Target, a SUI1 domain-containing protein from a viral metagenome: MDLFTNQQDIIHIRIQQRNGKKCLTLISGIANDLDLHKIMRYLKKMYNTNGNVLSDPQYGEIIQLQGDQRKNVHDALIEWKIAEKGDIRIHGG

Starting design, an 85-residue minibinder: SEEFEEEFEELIKKAKLSPEQVREFKEGQRAFNRIRDRIKRAAEQNGELSEEDVEELKRARRDFRRVFYGFINLMLDNILDGEEQ

Backbone model:
Amino acid sequence: MDLFTNQQDIIHIRIQQRNGKKCLTLISGIANDLDLHKIMRYLKKMYNTNGNVLSDPQYGEIIQLQGDQRKNVHDALIEWKIAEKGDIRIHGG
Amino acid sequence: SEEFEEEFEELIKKAKLSPEQVREFKEGQRAFNRIRDRIKRAAEQNGELSEEDVEELKRARRDFRRVFYGFINLMLDNILDGEEQ
Repeated sequence: MDLFTNQQDIIHIRIQQRNGKKCLTLISGIANDLDLHKIMRYLKKMYNTNGNVLSDPQYGEIIQLQGDQRKNVHDALIEWKIAEKGDIRIHGG
Repeated sequence: SEEFEEEFEELIKKAKLSPEQVREFKEGQRAFNRIRDRIKRAAEQNGELSEEDVEELKRARRDFRRVFYGFINLMLDNILDGEEQ
């Protein structure tokens, strides 16, 4: 039993296809205690992309990044110890 | 685990946190680990967790979560500010 990490903290990383070859990466499930704006700023800076923090009625606060950043986000969340490998679910690949 | 602790030390150095910030985090981590390990050992011996132990672990997790996520936010601040300088 892993009481240190909560099963409710599964982080979901999705792709949302736009017109043409453009897409968005959407990240949901990040703990409320973390500053999503700072995480978004870091991801924008590290991966030279655009991004925003949005409020979604179903998923709560999410981070949106331009392009397919699924691998980059996965690696960053693990590097910062925000999540462990088993706590991240990548969709659309 | 030992591997997690080593990677975290590297992040601390990279983020250039003050000795006081690092000390506060390590004290919080040790406090949580002490409680978690004691309760984990008791559960292994008894085959289950008591309600009292569950509540104590929940409080300890909440306290450490506050410390840990505050620490993550500070590290992000330092990295974002450092890159702008």

The site includes a helical patch of the target, where Ile39, Tyr42 and Trp80 lie among the charged Lys38, Arg41, Lys45 and Glu79. Target loops add Leu3 to Gln8, Ala31, Asp33 to Asp35, Lys81 and Ile82. The starting binder meets this surface with helices 1 and 3.

All structures here are generated by a model, and the binding effects are predicted from them, not measured. Each round makes one or more substitutions in the parent, meaning the best design so far.

Round 1. Is it correct to say that the L80N variant outperforms the starting design in binding the target?

Prediction: Yes; it outperforms it by a wide margin and becomes the parent. Near the end of helix 3, binder Leu80 rests against target Lys38, Arg41 and Tyr42. Asn80 still touches the last two, hydrogen-bonds to the backbone of Lys38 and Tyr42, and makes a backbone hydrogen bond to target Lys45. The small amide probably satisfies polar groups that leucine can only cover. Elsewhere, binder Glu84 gains a salt bridge to target Lys45, while binder Phe68 eases away from target Lys81.

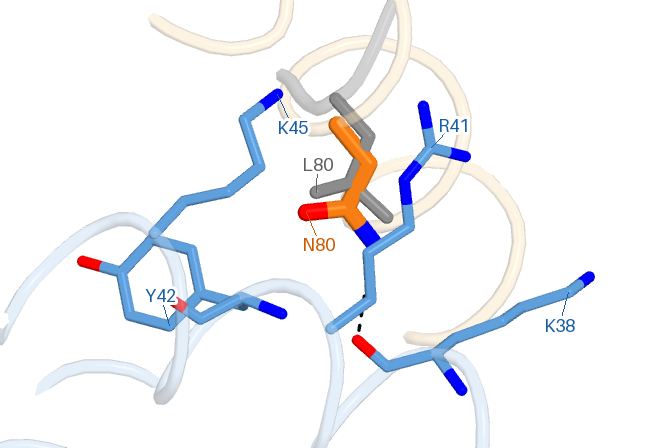
L80N beside target Lys38, Arg41, Tyr42 and Lys45, with the old side chain gray, the new one orange and target residues blue. Dashes in these pictures mark polar contacts in a single prediction; the text counts only contacts that most of the models share.

Round 2. Does L76F weaken or strengthen binding to the target?

Prediction: It weakens binding sharply, so the parent stays. Binder Leu76, on helix 3, nestles among target Lys38, Ile39, Tyr42 and Trp80. Phenylalanine trades Lys38 for target Ile82, and the bridge from binder Glu84 to target Lys45 disappears. Both side chains are hydrophobic, which suggests that the ring's size or shape is the difficulty.

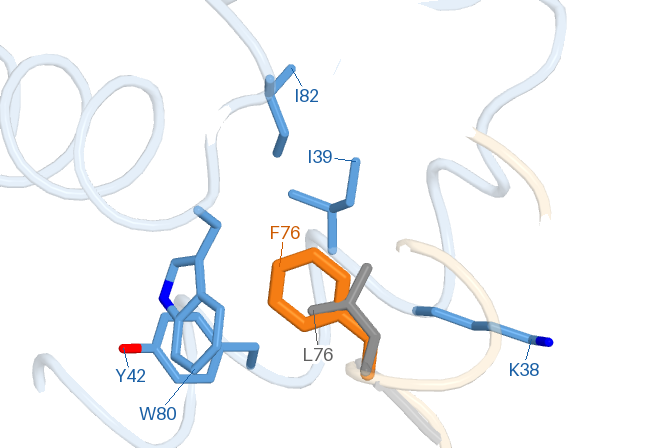
L76F among target Lys38, Ile39, Tyr42, Trp80 and Ile82.

Round 3. Are F32W and K40R together harmful or helpful to the complex?

Prediction: Neither; they are roughly neutral and are not kept. On binder helix 2, Phe32 has no stable partner, whereas the larger Trp32 reaches target Phe4. Binder Arg40 leans on that same ring, as lysine does. The extra packing on this loop brings no evident benefit.

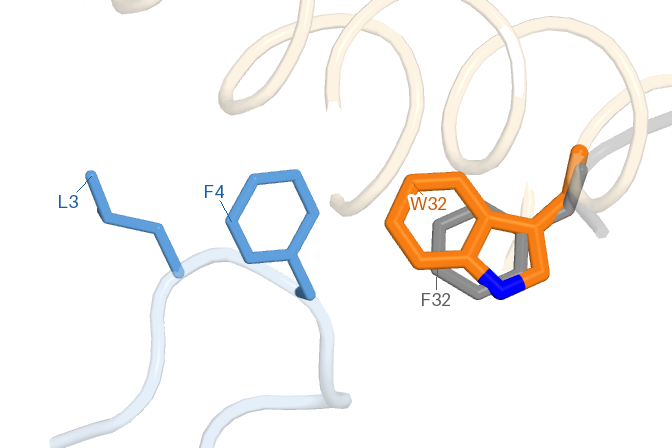
F32W with target Leu3 and Phe4.

Round 4. Is it correct to say that the variant with F32W and Y69R outperforms the parent?

Prediction: No; it underperforms badly and is dropped. Binder Trp32 gains contact with target Phe4 and Thr5. On helix 3, binder Arg69 keeps the tyrosine's contacts with target Ala31, Asp33 and Leu34 and adds a salt bridge to Asp33, while binder Arg65 loses its own bridge to that residue. This round alone cannot separate the two substitutions.

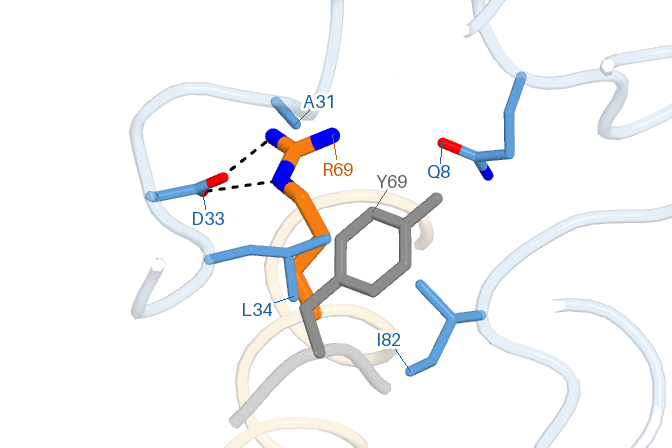
Y69R with target Gln8, Ala31, Asp33, Leu34 and Ile82.

Round 5. Does Y69R alone weaken or strengthen binding?

Prediction: It weakens binding greatly, even without F32W, and the parent stands. Binder Arg69 again replaces Arg65 as the partner of target Asp33, so one salt bridge is merely exchanged for another. A flexible, charged chain probably also covers target Ala31 and Leu34 less well than the flat tyrosine ring.

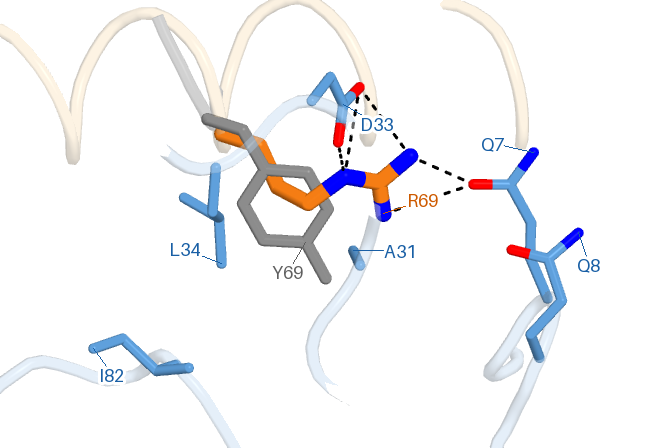
Y69R near target Gln7, Gln8, Ala31, Asp33, Leu34 and Ile82.

Round 6. Is R61S harmful or helpful to the complex?

Prediction: Neither; the effect is about neutral, and the parent keeps Arg61. This helix 3 arginine hydrogen-bonds to the backbone of target Leu3 and Thr5, while the short serine makes no lasting contact. Bonds to a possibly mobile chain end may be worth little, since water can replace them.

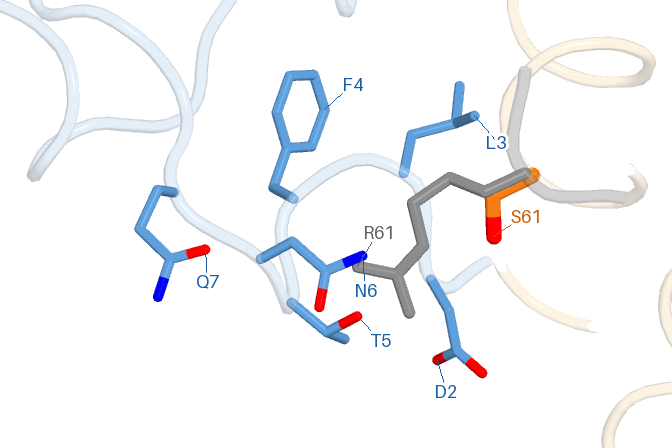
R61S beside the target stretch from Asp2 to Gln7.

Round 7. Is it correct to say that I79T with N80V binds the target better than the parent?

Prediction: No; the pair falls far short and is discarded. On binder helix 3, Thr79 touches target Tyr42 and Trp80 as isoleucine does, but brings a hydroxyl to an aromatic patch. Binder Val80 retains the packing on target Arg41 and Tyr42 and the backbone bond to Lys45, yet lacks the amide that bonds to the backbone of Lys38 and Tyr42. Either change could account for the loss.

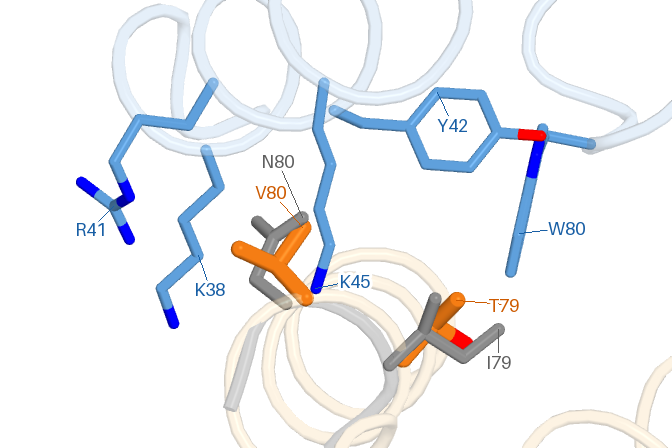
I79T and N80V with target Lys38, Arg41, Tyr42, Lys45 and Trp80.

Round 8. Does E84D weaken or strengthen binding?

Prediction: Neither; binding holds steady, and the parent is unchanged. At the tip of helix 3, binder Glu84 forms a salt bridge with target Lys45, which the shorter aspartate only grazes. An ion pair at the edge of an interface is probably too exposed to contribute much.

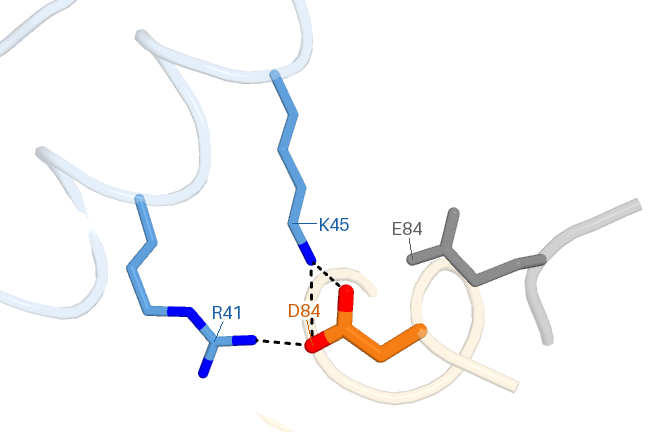
E84D with target Arg41 and Lys45, the old binder superimposed on the new pose.

Round 9. Is F8Y harmful or helpful to the complex?

Prediction: Very harmful, so Phe8 stays on binder helix 1. Both rings lie against target Lys81. With tyrosine, binder Leu11 and Phe68 also meet that lysine, but binder Phe4 leaves it and binder Leu76 loses target Trp80. The added hydroxyl may shift how the helices sit, disturbing packing beyond its own position.

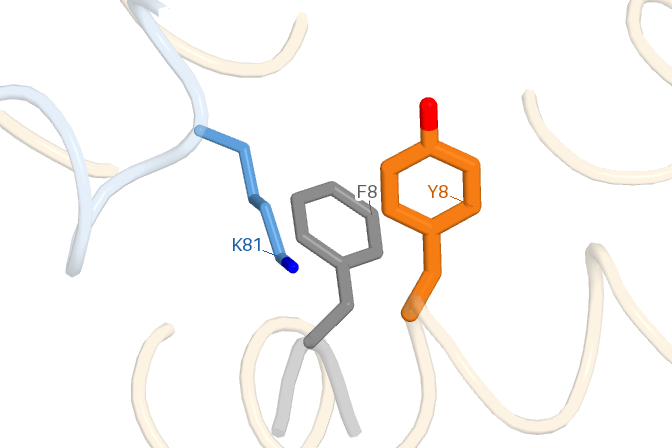
F8Y next to target Lys81.

Round 10. Is it correct to say that the variant with A43P and I79V outperforms the parent?

Prediction: No; performance is on par, and neither is carried forward. Binder position 43, on helix 2, has no persistent target contact as alanine or proline. Binder Val79 preserves the isoleucine's contacts with target Tyr42 and Trp80, suggesting that a slightly smaller nonpolar side chain suffices.

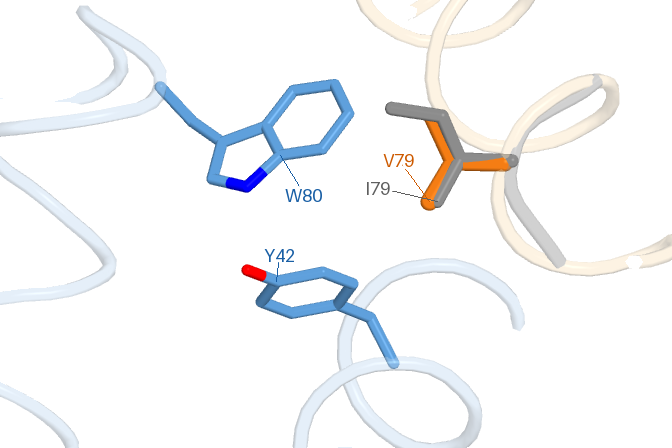
I79V with target Tyr42 and Trp80.

Round 11. Do F4W and I72M together weaken or strengthen binding?

Prediction: They weaken it severely and are rejected. On helix 1, binder Phe4 rests on target Lys81, whereas Trp4 merely brushes target Glu84. On helix 3, binder Ile72 sits against target Leu34 and Ile82, but Met72 only skims these and Trp80. Binder Leu76 also loses target Ile39, Tyr42 and Trp80. The hydrophobic center seems to loosen, though neither substitution can be singled out.

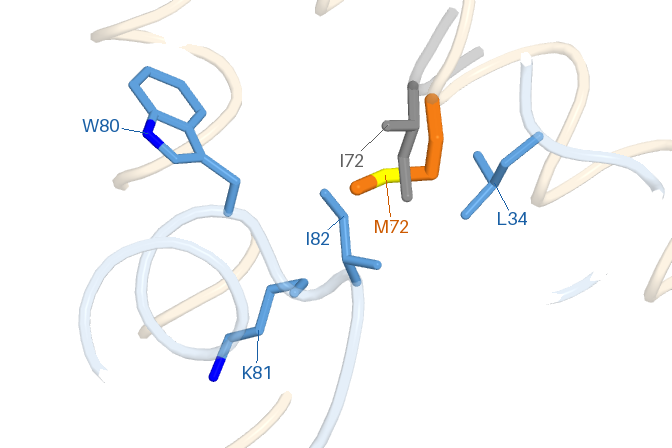
I72M among target Leu34, Trp80, Lys81 and Ile82.

Round 12. Is F4I with K40R harmful or helpful to the complex?

Prediction: Strongly harmful; the parent remains. Binder Ile4 fails to keep the phenylalanine's contact with target Lys81, and binder Leu76 loses target Trp80. Binder Arg40 touches target Phe4 just as lysine does. Since K40R is tolerated in the round 3 pair, losing the binder's ring is the likelier cause, though F4I is not tested alone.

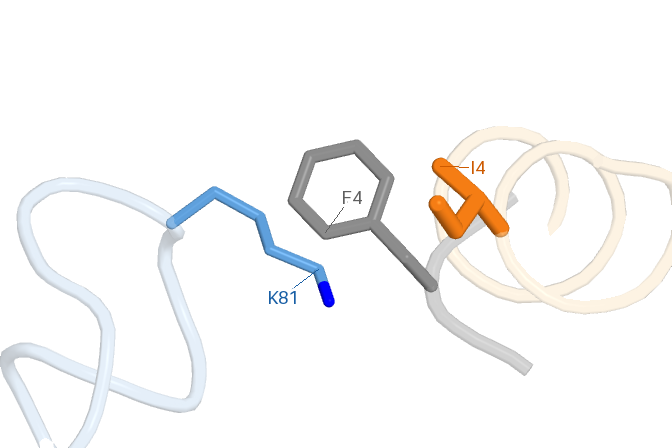
F4I near target Lys81.

Round 13. Is it correct to say that the variant with F68L and D77S outperforms the parent?

Prediction: Yes; it plainly does and becomes the parent, with both helix 3 substitutions joining L80N. Binder Leu68 settles against target Lys81, which Phe68 hardly reaches. Binder Ser77 stays against target Lys38, replacing the aspartate's salt bridge with a hydrogen bond.

Contacts on binder helix 1 change too: Phe4 moves from target Lys81 to Ile78 and Glu79, Glu5 takes over from Glu7 in bridging to target Lys81, and Lys14 loses its bridge to target Glu79. The smaller side chains may let the binder seat itself better, but the gain belongs to the pair.

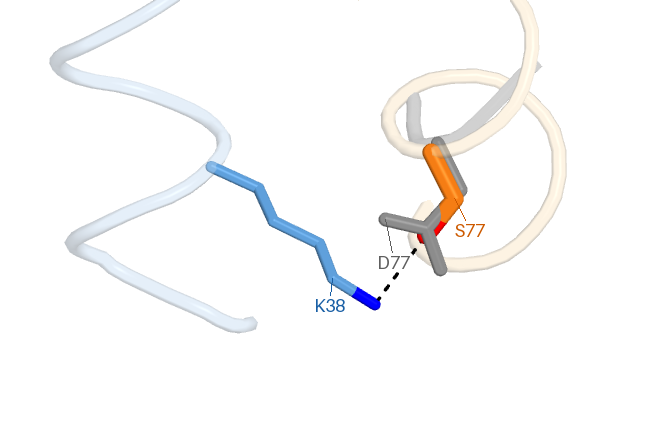
D77S beside target Lys38.

Round 14. Do F25Y and K40R weaken or strengthen binding?

Prediction: Neither; binding is steady, and they are not adopted. On binder helix 2, Phe25 has no regular partner and Tyr25 scarcely reaches target Lys81. Binder Arg40 maintains the lysine's contact with target Phe4, so little changes at either position.

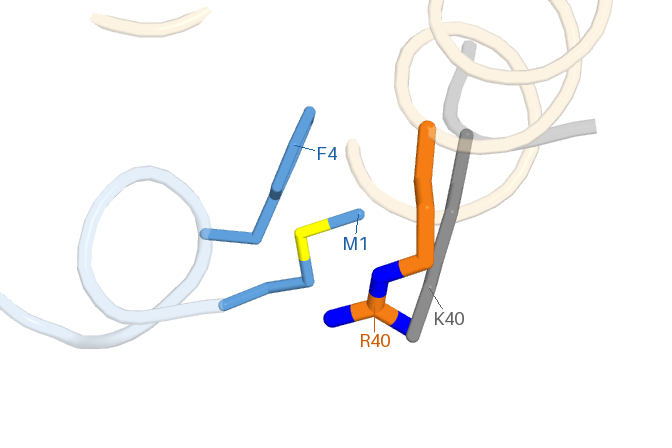
K40R with target Met1 and Phe4.

Round 15. Are R61E and D81Q harmful or helpful to the complex?

Prediction: Neither; they are close to neutral, and the parent is retained. Binder Glu61 replaces the arginine's bonds with packing along target Phe4 to Asn6 and hydrogen bonds to Thr5 and Asn6. Target Phe4 changes binder partners as well. Farther along helix 3, binder Gln81 gives up the aspartate's salt bridge to target Arg41. These effects may cancel, or each may be small.

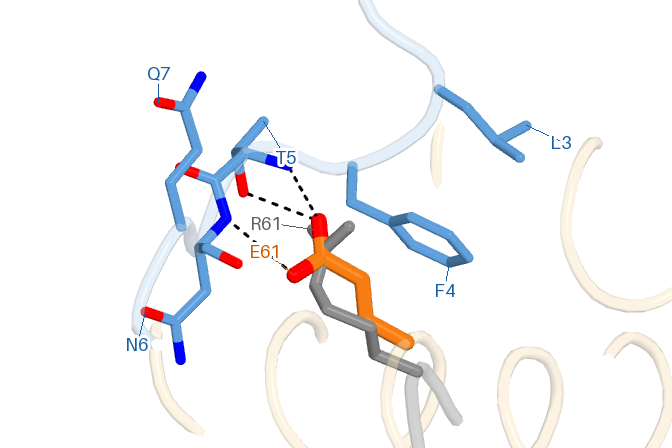
R61E alongside target Leu3, Phe4, Thr5, Asn6 and Gln7.

Round 16. Is it correct to say that the F64Y variant outperforms the parent?

Prediction: No; the two are level, and Phe64 stays. Neither ring at this position on binder helix 3 contacts the target consistently, so the new hydroxyl apparently has nothing to engage.

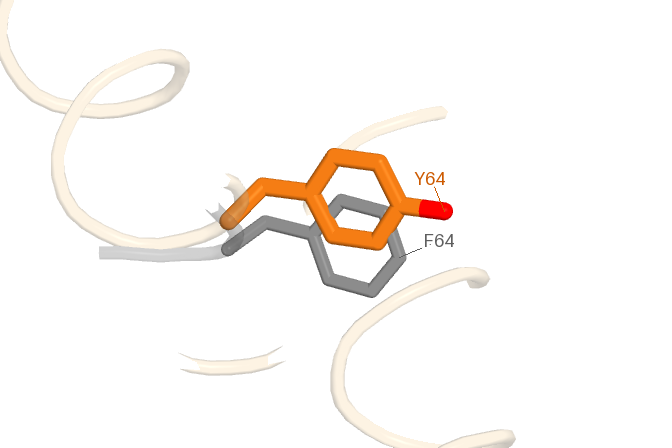
F64Y, with no target residue near enough to be drawn.

Round 17. Do I39L and R61A weaken or strengthen binding?

Prediction: Neither; binding is about the same, and the parent carries on. Binder Ile39, on helix 2, touches target Phe4, and binder Arg61 bonds to the backbone of target Leu3 and Thr5. Leucine and alanine give up these contacts, again suggesting that this end of the target contributes little.

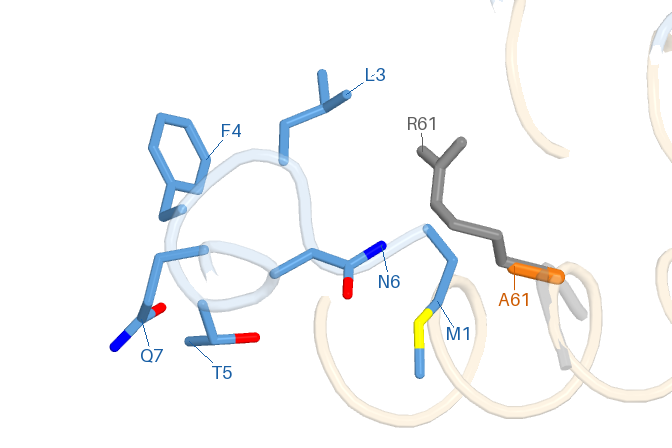
R61A with target Met1 and Leu3 to Gln7.

Round 18. Is Y69R harmful or helpful in the parent that carries Leu68 and Ser77?

Prediction: Clearly harmful, so Tyr69 is kept. Here the binder tyrosine also hydrogen-bonds to target Gln8. Arginine loses that bond, still touches target Ala31, Asp33 and Leu34, and bridges to Asp33. This time binder Arg65 keeps its own bridge, so competition for Asp33 cannot be the whole explanation. Loss of the ring's fit is the inference that suits all three Y69R variants.

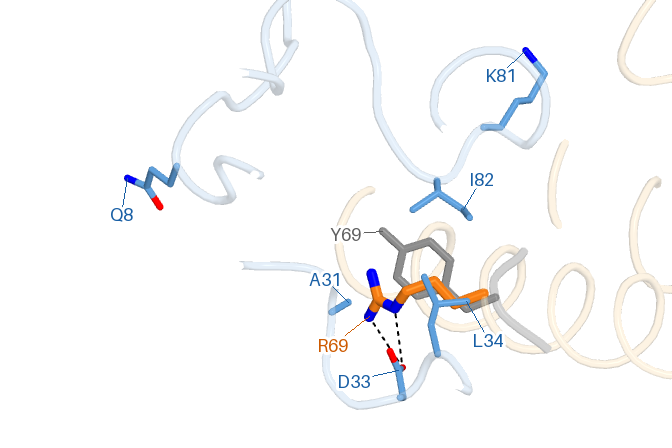
Y69R with target Gln8, Ala31, Asp33, Leu34, Lys81 and Ile82.

The best design is the round 13 variant, carrying F68L, D77S and L80N. Its interface is modelled with confidence, and it is predicted to bind far better than the start.

Final design: SEEFEEEFEELIKKAKLSPEQVREFKEGQRAFNRIRDRIKRAAEQNGELSEEDVEELKRARRDFRRVLYGFINLMLSNINDGEEQ

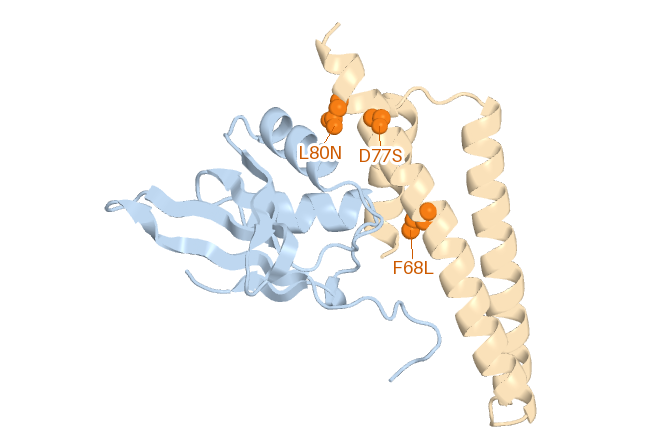
The whole final complex, with the target pale blue, the binder pale orange and the side chains changed by F68L, D77S and L80N as orange spheres.

The predictions favor a binder whose helix 3 lays aliphatic side chains over target Leu34, Ile39, Tyr42 and Trp80: isoleucine at binder position 72, leucine at 76, and isoleucine or valine at 79. Beside this patch they favor binder Asn80, whose amide can bond to the target backbone, and binder Tyr69 against the target loop from Ala31 to Leu34. Binder Leu68 and Ser77 are favored as a pair, facing target Lys81 and Lys38. On helix 1, phenylalanines at 4 and 8 appear to suit the target stretch from Ile78 to Lys81.

The binder substitutions to avoid, by these predictions, are L76F, F8Y and Y69R, along with the pairs I79T with N80V, F4W with I72M, and F4I with K40R. Several of these cost binder Leu76 some of its packing, which makes that residue worth checking after any change. Contacts with target Leu3 to Asn6 and the outlying salt bridges from binder positions 81 and 84 come and go with little predicted effect, so a close fit around the hydrophobic patch deserves attention first.